Nanobody edits against a Mucorineae bromo domain-containing protein

The target is a bromo domain-containing protein from Mucorineae, possibly a single domain of it: MGQLRKRCAAFLDIVQEDIYPLYYKIIKKPICMRDIKKRIYSGYYKSIEEFQSDFHLMFENAKAFNEESSTVYKDAEGLKVIQNYNTKK

Starting nanobody, numbered sequentially along the chain: QVQLQESGGGLVQAGGSLRLSCAASGSISGFNPGGWYRQAPGKQRELVAAIGARGITYYANSVKGRFTISRDNAANTVYLQMNSLKPEDTAVYYCNVALFRSLSNIPAYWGQGTQVTVSS

Predicted starting complex, target first:
């Protein structure tokens, strides 16, 4: 359980568009952990499926932007496995 | 260490074509996403085209349909094919490659720039 927070560090915050516009031109729906946390606290999610969808979007963005060999790609794959395990019924 | 070497710029008549190359060298293989920026005299640097993993691309509206970005991962090289060039495309073109450490920490490498001059 504490390992999820440490593996999430690469996704906690997102660089602003004015600082790095290339990312925002490639990634159409940018999202980070802080965005998801804000949505949780505001009651944005109506179902667990909507919540899972945002996590999956965040992981897919990392895979769309970064090569398979990169640390961020590998972190996204690892978090995806943990998230699927923790959400099975 | 990553170093970027641009080439392919020069003087060309309006309607002509140029192909810019950005070769990466150093101790790494495989690249993070890359792009081409340009800066015309008296203007701010603007992103012209970008390519991410899996070949996802972006083009500025001013060049869409005329420019094509591509990548040869085996050669560690990013290309910009520029067709139907206009005098408005005159600028110094810069290659950029991002080292993506995290969503909040994306250091980037820049080339020295290559001049493209399109005469009418």
């Amino acid at each position: 359980m504490g390992q999820l927070r440490k593996r999430c560090a690469a996704f906690l915050d997102i660089v602003q568009e004015d600082i790095y516009p290339l990312y925002y031109k490639i990634i159409k729906k940018p999202i980070c952990m802080r965005d998801i946390k804000k949505r949780i606290y505001s009651g944005y999610y109506k179902s667990i499926e909507e919540f899972q969808s945002d996590f999956h979007l965040m992981f897919e963005n990392a895979k769309a932007f970064n090569e398979e060999s990169s640390t961020v790609y590998k972190d996204a794959e690892g978090l995806k496995v943990i998230q699927n395990y923790n959400t099975k019924k | 260490q990553v170093q970027l070497q641009e080439s392919g710029g020069g003087l060309v008549q309006a309607g002509g074509s140029l192909r810019l190359s950005c070769a990466a060298s150093g101790s790494i293989s495989g690249f993070n996403p890359g792009g081409w920026y340009r800066q015309a005299p008296g203007k701010q640097r603007e992103l012209v085209a970008a390519i991410g993993a899996r070949g996802i691309t972006y083009y500025a509206n001013s060049v869409k349909g005329r420019f094509t970005i591509s990548r040869d991962n085996a050669a560690n090289t990013v290309y910009l094919q520029m067709n139907s060039l206009k005098p408005e495309d005159t600028a110094v073109y810069y290659c950029n490659v991002a080292l993506f450490r995290s969503l909040s920490n994306i250091p980037a490498y820049w080339g020295q720039g290559t001049q493209v001059t399109v005469s009418s």

All structures and binding outcomes here are computer predictions, not measurements.

1. How would you describe the impact on binding of the nanobody edits I51M in CDR2 and F100Y in CDR3? Prediction: Negative, most likely. A branched side chain becomes a flexible one, and an aromatic ring gains a hydroxyl. Neither this candidate nor the starting nanobody is placed reliably on the target, so contacts cannot explain the loss. The starting nanobody remains the parent sequence, the best design so far.

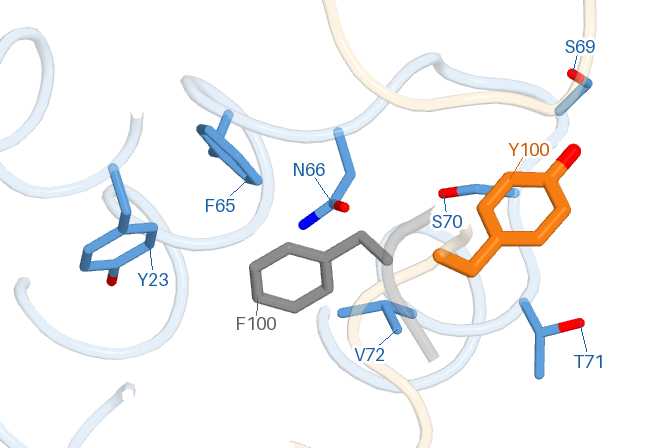
Binder edit F100Y, with the old side chain gray, the new one orange and target residues, including Y23, F65, N66 and V72, blue. Each close-up shows one of several predicted models, with close polar atoms joined by dashes; the discussion ignores those that don't recur across predictions.

2. What is your verdict on G35R in CDR1 with R54N in CDR2: a help, a hindrance, or neither? Prediction: A hindrance. One edit puts a long, positive side chain where there was none, and the other trades such a side chain for a short amide. The binding geometry is uncertain, and either edit could be responsible.

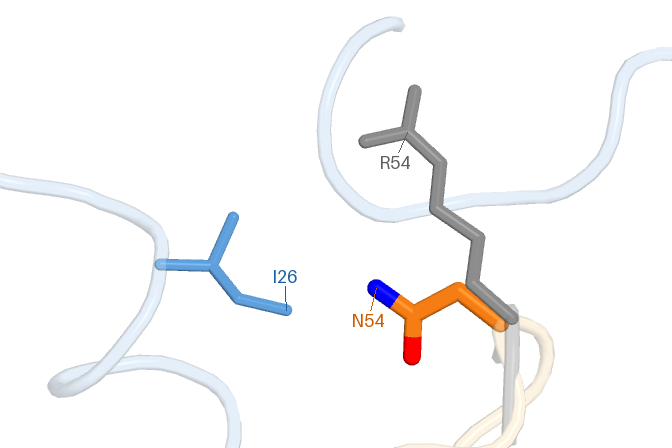
R54N with target I26, the old binder laid onto the new pose.

3. Which tag suits the G34T candidate: better, worse or tie? Prediction: Tie. Threonine adds a small, branched, polar side chain to CDR1 and generally restricts the backbone more than glycine does. No dependable pose emerges, and the parent sequence is unchanged.

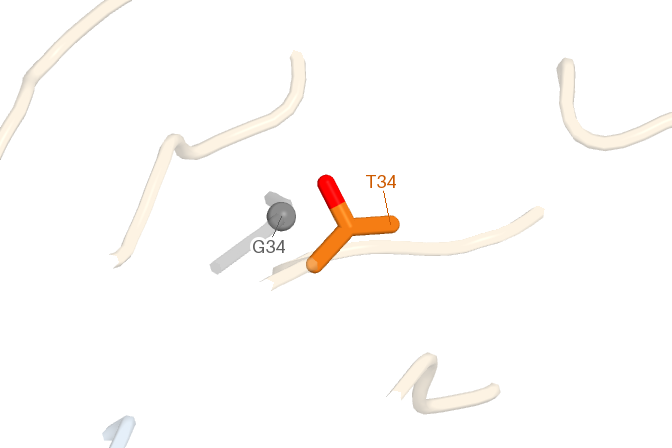
G34T, with no target residue close enough to be drawn.

4. Would a candidate with I56A in CDR2 and A98V in CDR3 bind better or worse than the parent sequence? Prediction: Worse. Hydrophobic bulk is removed from one loop and added to another. With no trustworthy contacts and both edits made together, the cause stays open, and both are dropped.

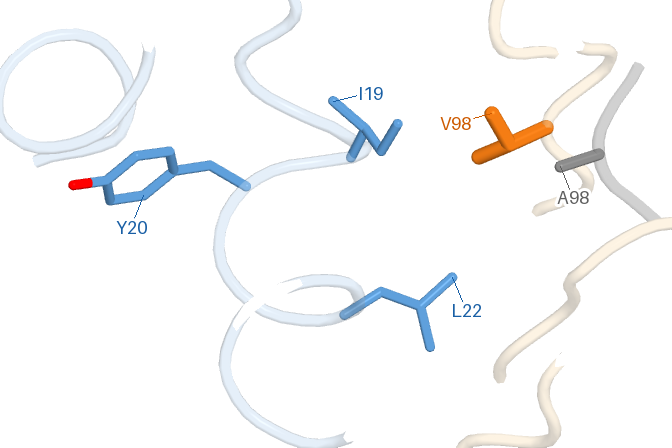
A98V with target I19, Y20 and L22.

5. How would you describe the impact of N32D on binding? Prediction: Negative, most likely. This CDR1 edit keeps the side chain's size but replaces a hydrogen-bond donor with a negative charge. Either difference might matter, though the model is too uncertain to identify a partner on the target.

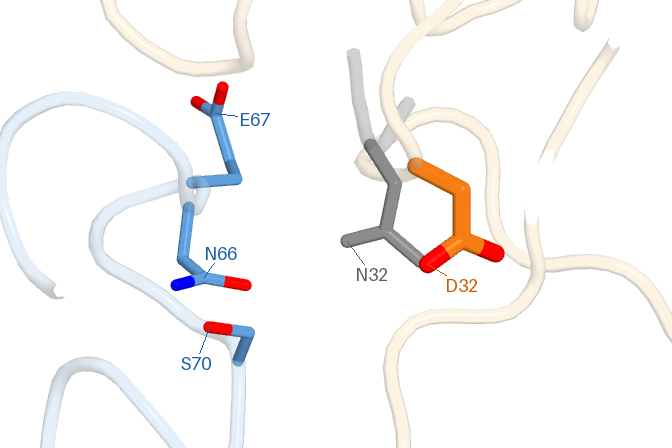
N32D with target N66, E67 and S70.

6. Is S102G in CDR3 a help, a hindrance, or neither for binding? Prediction: A hindrance. Glycine removes serine's hydroxyl-bearing side chain and frees the backbone. A looser loop could be costlier to order on binding, but no reliable structure supports that inference.

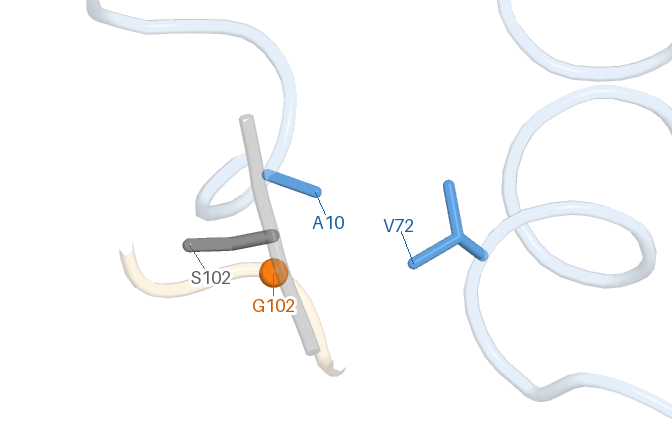
S102G with target A10 and V72.

7. How would you tag R54Y in CDR2 with S104R in CDR3: better, worse or tie? Prediction: Worse. CDR2 exchanges a positive charge for an aromatic ring, while CDR3 gains both charge and length. The nanobody's placement is unresolved, and the two effects cannot be separated.

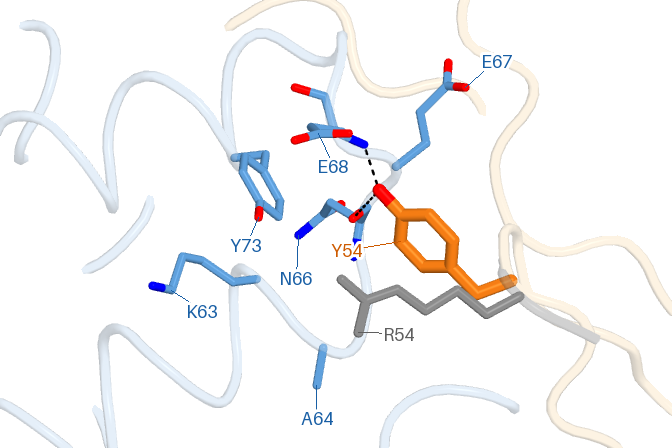
R54Y with target K63, A64, N66 and E67, the old binder laid onto the new pose.

8. Would R54Q in CDR2 with N96R in CDR3 give better or worse binding than the parent sequence? Prediction: Worse. Glutamine is polar but neutral, and arginine adds bulk and charge at position 96. Replacing R54 has now accompanied a loss three times, which hints that this arginine is useful. Each case, however, includes a second edit and lacks a credible pose.

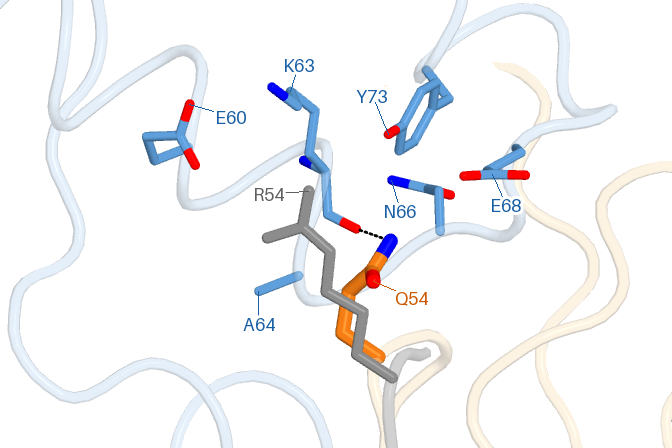
R54Q with target residues including K63, A64, N66 and E68.

9. What impact do Y58H in CDR2 and S102D in CDR3 have on binding? Prediction: Negative, most likely. The ring at position 58 becomes smaller and more polar, and position 102 becomes acidic. Together with S102G, this could reflect a preference for serine, but Y58H may contribute and the contacts are too doubtful to help.

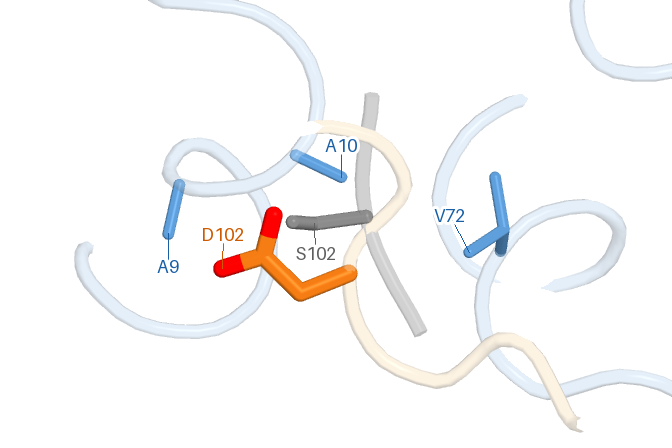
S102D with target A9, A10 and V72.

10. Could you give your verdict on N96D: a help, a hindrance, or neither? Prediction: A hindrance. The edit places a negative charge at the base of CDR3. Since the candidate containing N96R also lost ground, a neutral residue may suit this position, although there is no settled pose to show why.

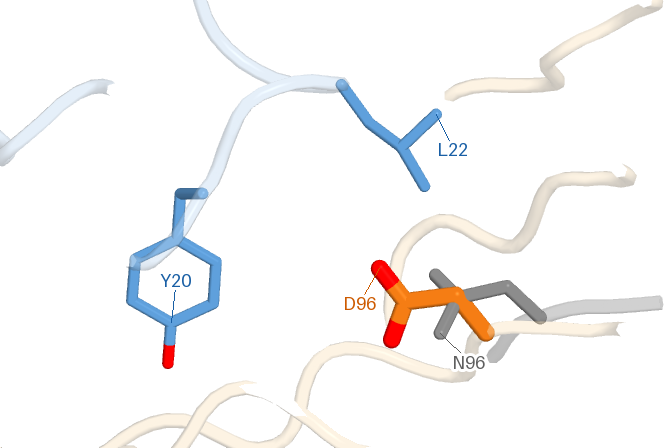
N96D with target Y20 and L22.

11. Which tag fits L103F in CDR3: better, worse or tie? Prediction: Worse. Both residues are hydrophobic, but phenylalanine is larger and flatter. Shape may therefore matter here, an inference from chemistry alone because the complex remains poorly defined.

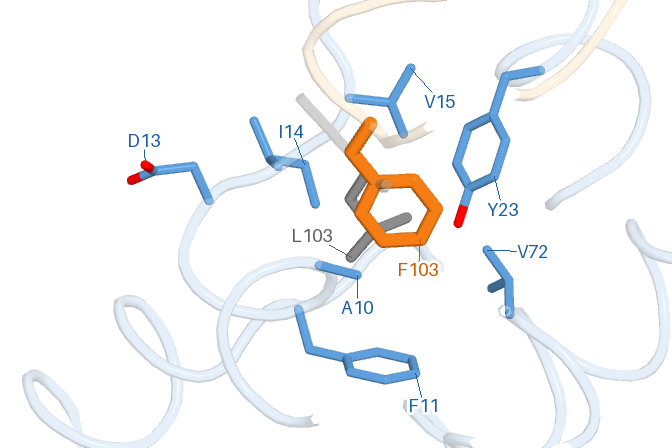
L103F with target residues including A10, F11, I14 and V15.

12. Would the T57Y candidate bind better or worse than the parent sequence? Prediction: Neither; about the same. CDR2 appears to tolerate a large ring in place of this small polar residue, but gains no convincing placement on the target. The parent sequence is still the starting nanobody.

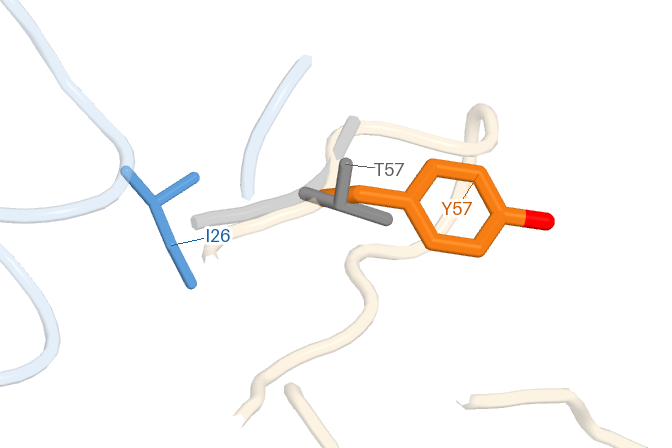
T57Y with target I26.

13. How would you describe the impact of G52V in CDR2? Prediction: Positive, most likely. With glycine there was no reliable pose, whereas now there is one, with binder V52 resting against target F65. Valine plausibly supplies a compact hydrophobic surface for that ring, and it may also steady the loop. G52V is carried into the parent sequence.

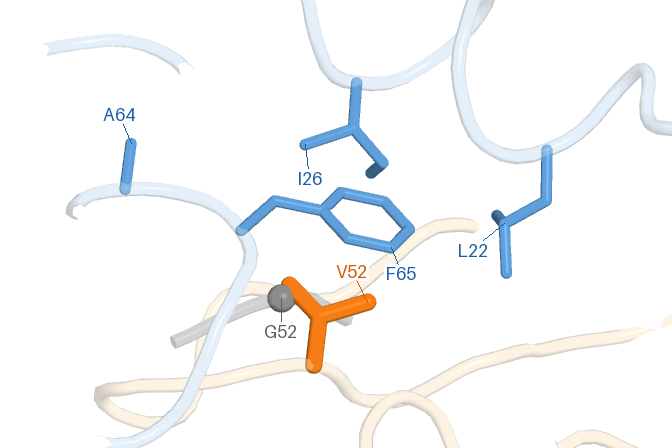
G52V with target L22, I26, A64 and F65.

14. What is your verdict on F31V in CDR1 with A108Q in CDR3: a help, a hindrance, or neither? Prediction: A help, and a large one. Binder A108 had no lasting contact, but Q108 hydrogen-bonds to the backbone of target I19 and lies against target Y20. Position 31 only grazes target E67, before and after. Elsewhere, binder N32 gains contact with target F65 and a hydrogen bond to the target E67 backbone, while binder P33 shifts from target L22 to E67. Binder L103 and I106 lose their contacts with target Y23 and Y20, respectively. Glutamine's reach and amide group offer one explanation and the altered CDR1 contacts another, so neither edit earns sole credit. Both are carried forward.

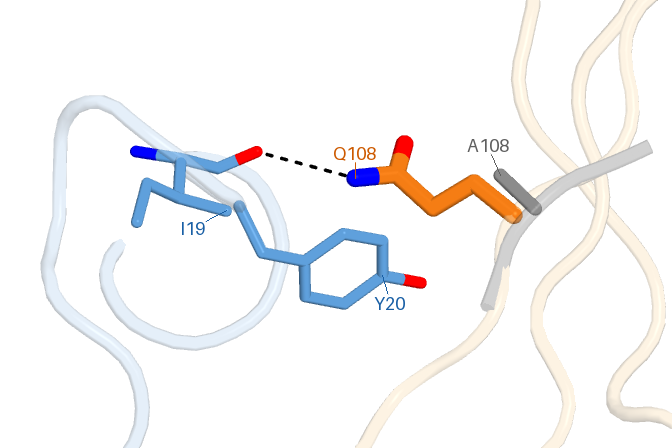
A108Q with target I19 and Y20.

15. How would you tag V52A in CDR2 with S102D in CDR3: better, worse or tie? Prediction: Worse, by a wide margin. Position 52 still meets target I26 and F65, and position 102 still meets target A10. Binder N32 loses its hydrogen bond to the target E67 backbone, while binder I106 regains target Y20. Alanine may fill the hydrophobic patch less well, and aspartate may be poorly suited to a nonpolar neighbour, but their shares of the loss are unknown. Neither is kept.

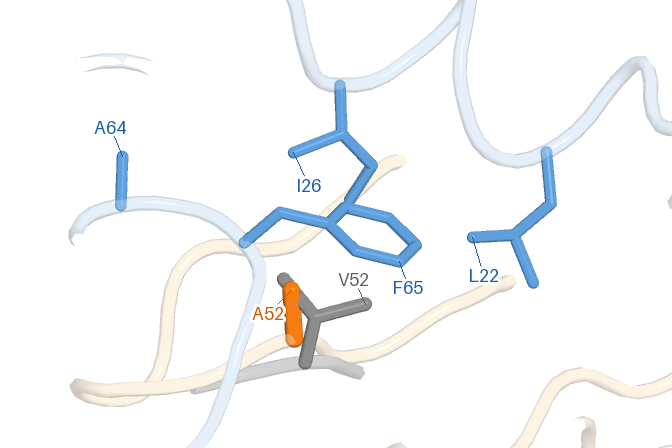
V52A with target L22, I26, A64 and F65.

16. Would the V52Y candidate bind better or worse than the parent sequence? Prediction: Worse. Tyrosine touches target I26 and F65 as valine does, and binder R54 gains hydrogen bonds to the backbone of target K63 and A64. However, binder A53 loses its backbone-to-backbone hydrogen bond with target F65, and binder I56 leaves target I26 and A64. The larger ring probably disturbs the fit of its CDR2 neighbours. Valine stays.

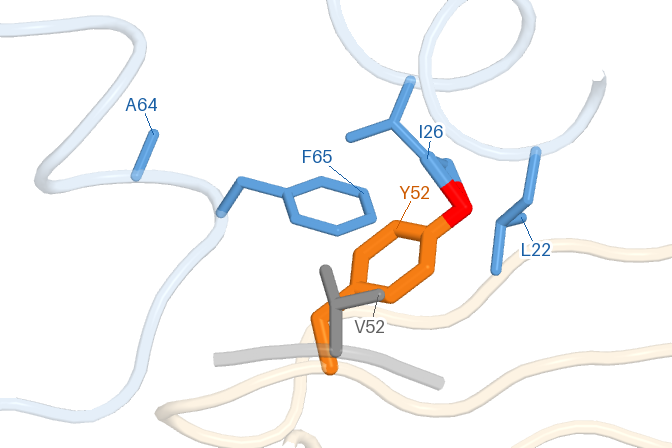
V52Y with target L22, I26, A64 and F65.

17. What impact do G34T in CDR1 and F100M in CDR3 have on binding? Prediction: Positive, most likely. Binder G34 had no persistent contact, and T34 just brushes target L22. Binder F100 touched target Y20, Y23, F65, N66 and V72, of which M100 keeps only Y23 and F65. Binder V31 now settles against target E67, binder P33 meets target F65, and binder R54 hydrogen-bonds to the target K63 backbone. Binder N32 gives up its contact with target F65 and its hydrogen bonds to target N66 and the E67 backbone. Flexible methionine may fit the aromatic patch more comfortably, though the contacts alone do not explain the gain. G34T tied on its own, but in a different parent sequence, so it may still contribute here. Both edits are carried forward.

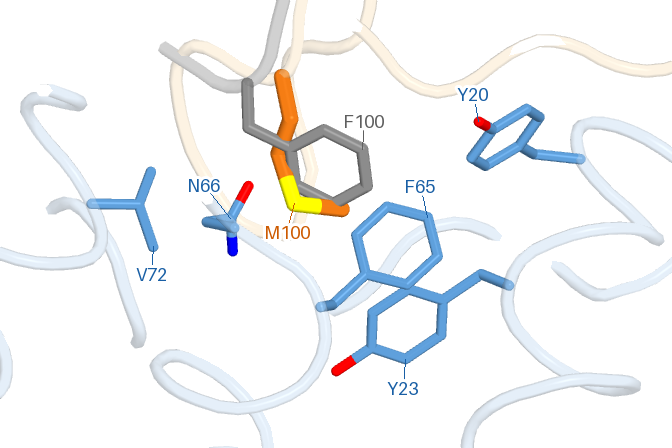
F100M with target Y20, Y23, F65, N66 and V72.

18. Are P33F in CDR1 and I106V in CDR3 together a help, a hindrance, or neither? Prediction: A major hindrance. Binder P33 touched target F65, and F33 also reaches target Y20 and L22. The shorter V106 keeps isoleucine's contacts with target V15 and Y20. Meanwhile, binder V31 loses target E67, and binder R54 loses its hydrogen bond to the target N66 backbone and the bond from its own backbone to target E67. Replacing rigid proline with a bulky ring may shift the loops at the expense of those bonds, although I106V could share the blame. Both are dropped.

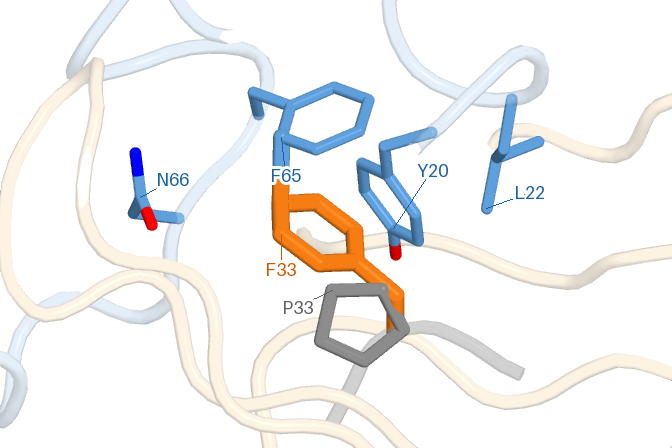
P33F with target Y20, L22, F65 and N66.

19. Which tag fits Y58W in CDR2 with I106F in CDR3: better, worse or tie? Prediction: Worse. Position 58 still lies against target K25, and position 106 against target V15 and Y20. The larger side chains find no new partners and may fit the old ones less well, but the unchanged contacts leave the loss unexplained. The parent sequence stands.

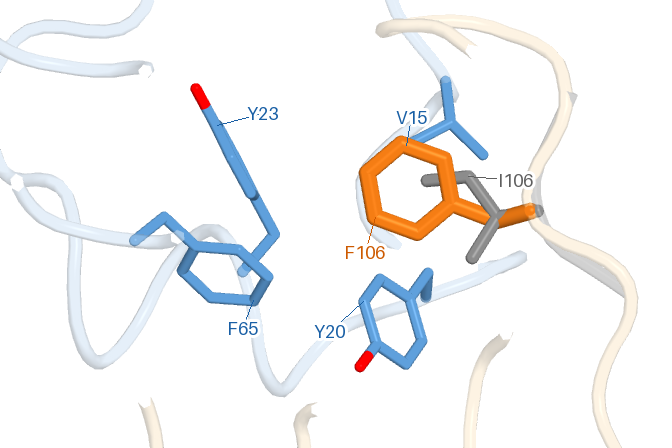
I106F with target V15, Y20, Y23 and F65.

The best design overall carries F31V, G34T, G52V, F100M and A108Q. It has a confidently modelled interface and is predicted to bind far better than the starting nanobody.

Final sequence: QVQLQESGGGLVQAGGSLRLSCAASGSISGVNPTGWYRQAPGKQRELVAAIVARGITYYANSVKGRFTISRDNAANTVYLQMNSLKPEDTAVYYCNVALMRSLSNIPQYWGQGTQVTVSS

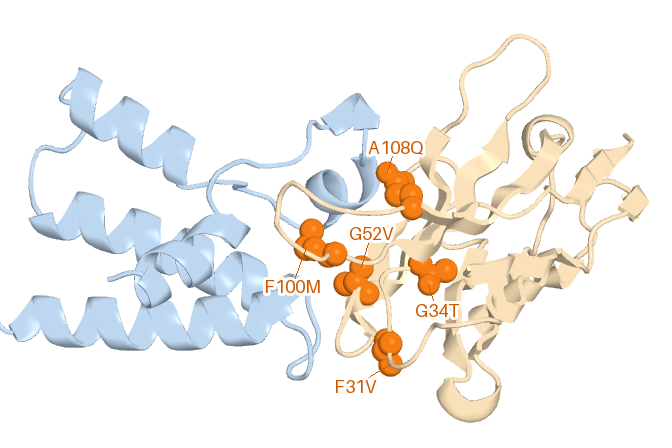
The whole final complex, with the target pale blue, the binder pale orange and the side chains that differ from the start as orange spheres.

The predictions favor a binder that covers target L22, Y23, I26 and F65 with moderately sized hydrophobic side chains. Valine at binder position 52 has the clearest support, outperforming glycine and tyrosine in single-edit comparisons. Binder P33, A50, I56 and M100 share this surface, while framework L47 touches target L22 and, along with binder Y58, target K25. In CDR3, the predictions favor leucine at 103, which lies against target F11 and I14 and forms backbone hydrogen bonds with target A10 and V15. They also favor a small, neutral serine at 102 beside target A10, and an aliphatic isoleucine at 106 against target V15 and Y20.

Long polar side chains that reach the target's backbone complete the modelled interface: binder R54 bonds to target K63, A64 and N66, and binder Q108 to target I19. The predictions argue against aromatic rings at binder positions 52 and 103, aspartate at 32 and 96, and glycine at 102. On the weaker evidence of paired edits, they also discourage replacing R54, putting aspartate at 102, or adding bulk at 33, 58 and 106.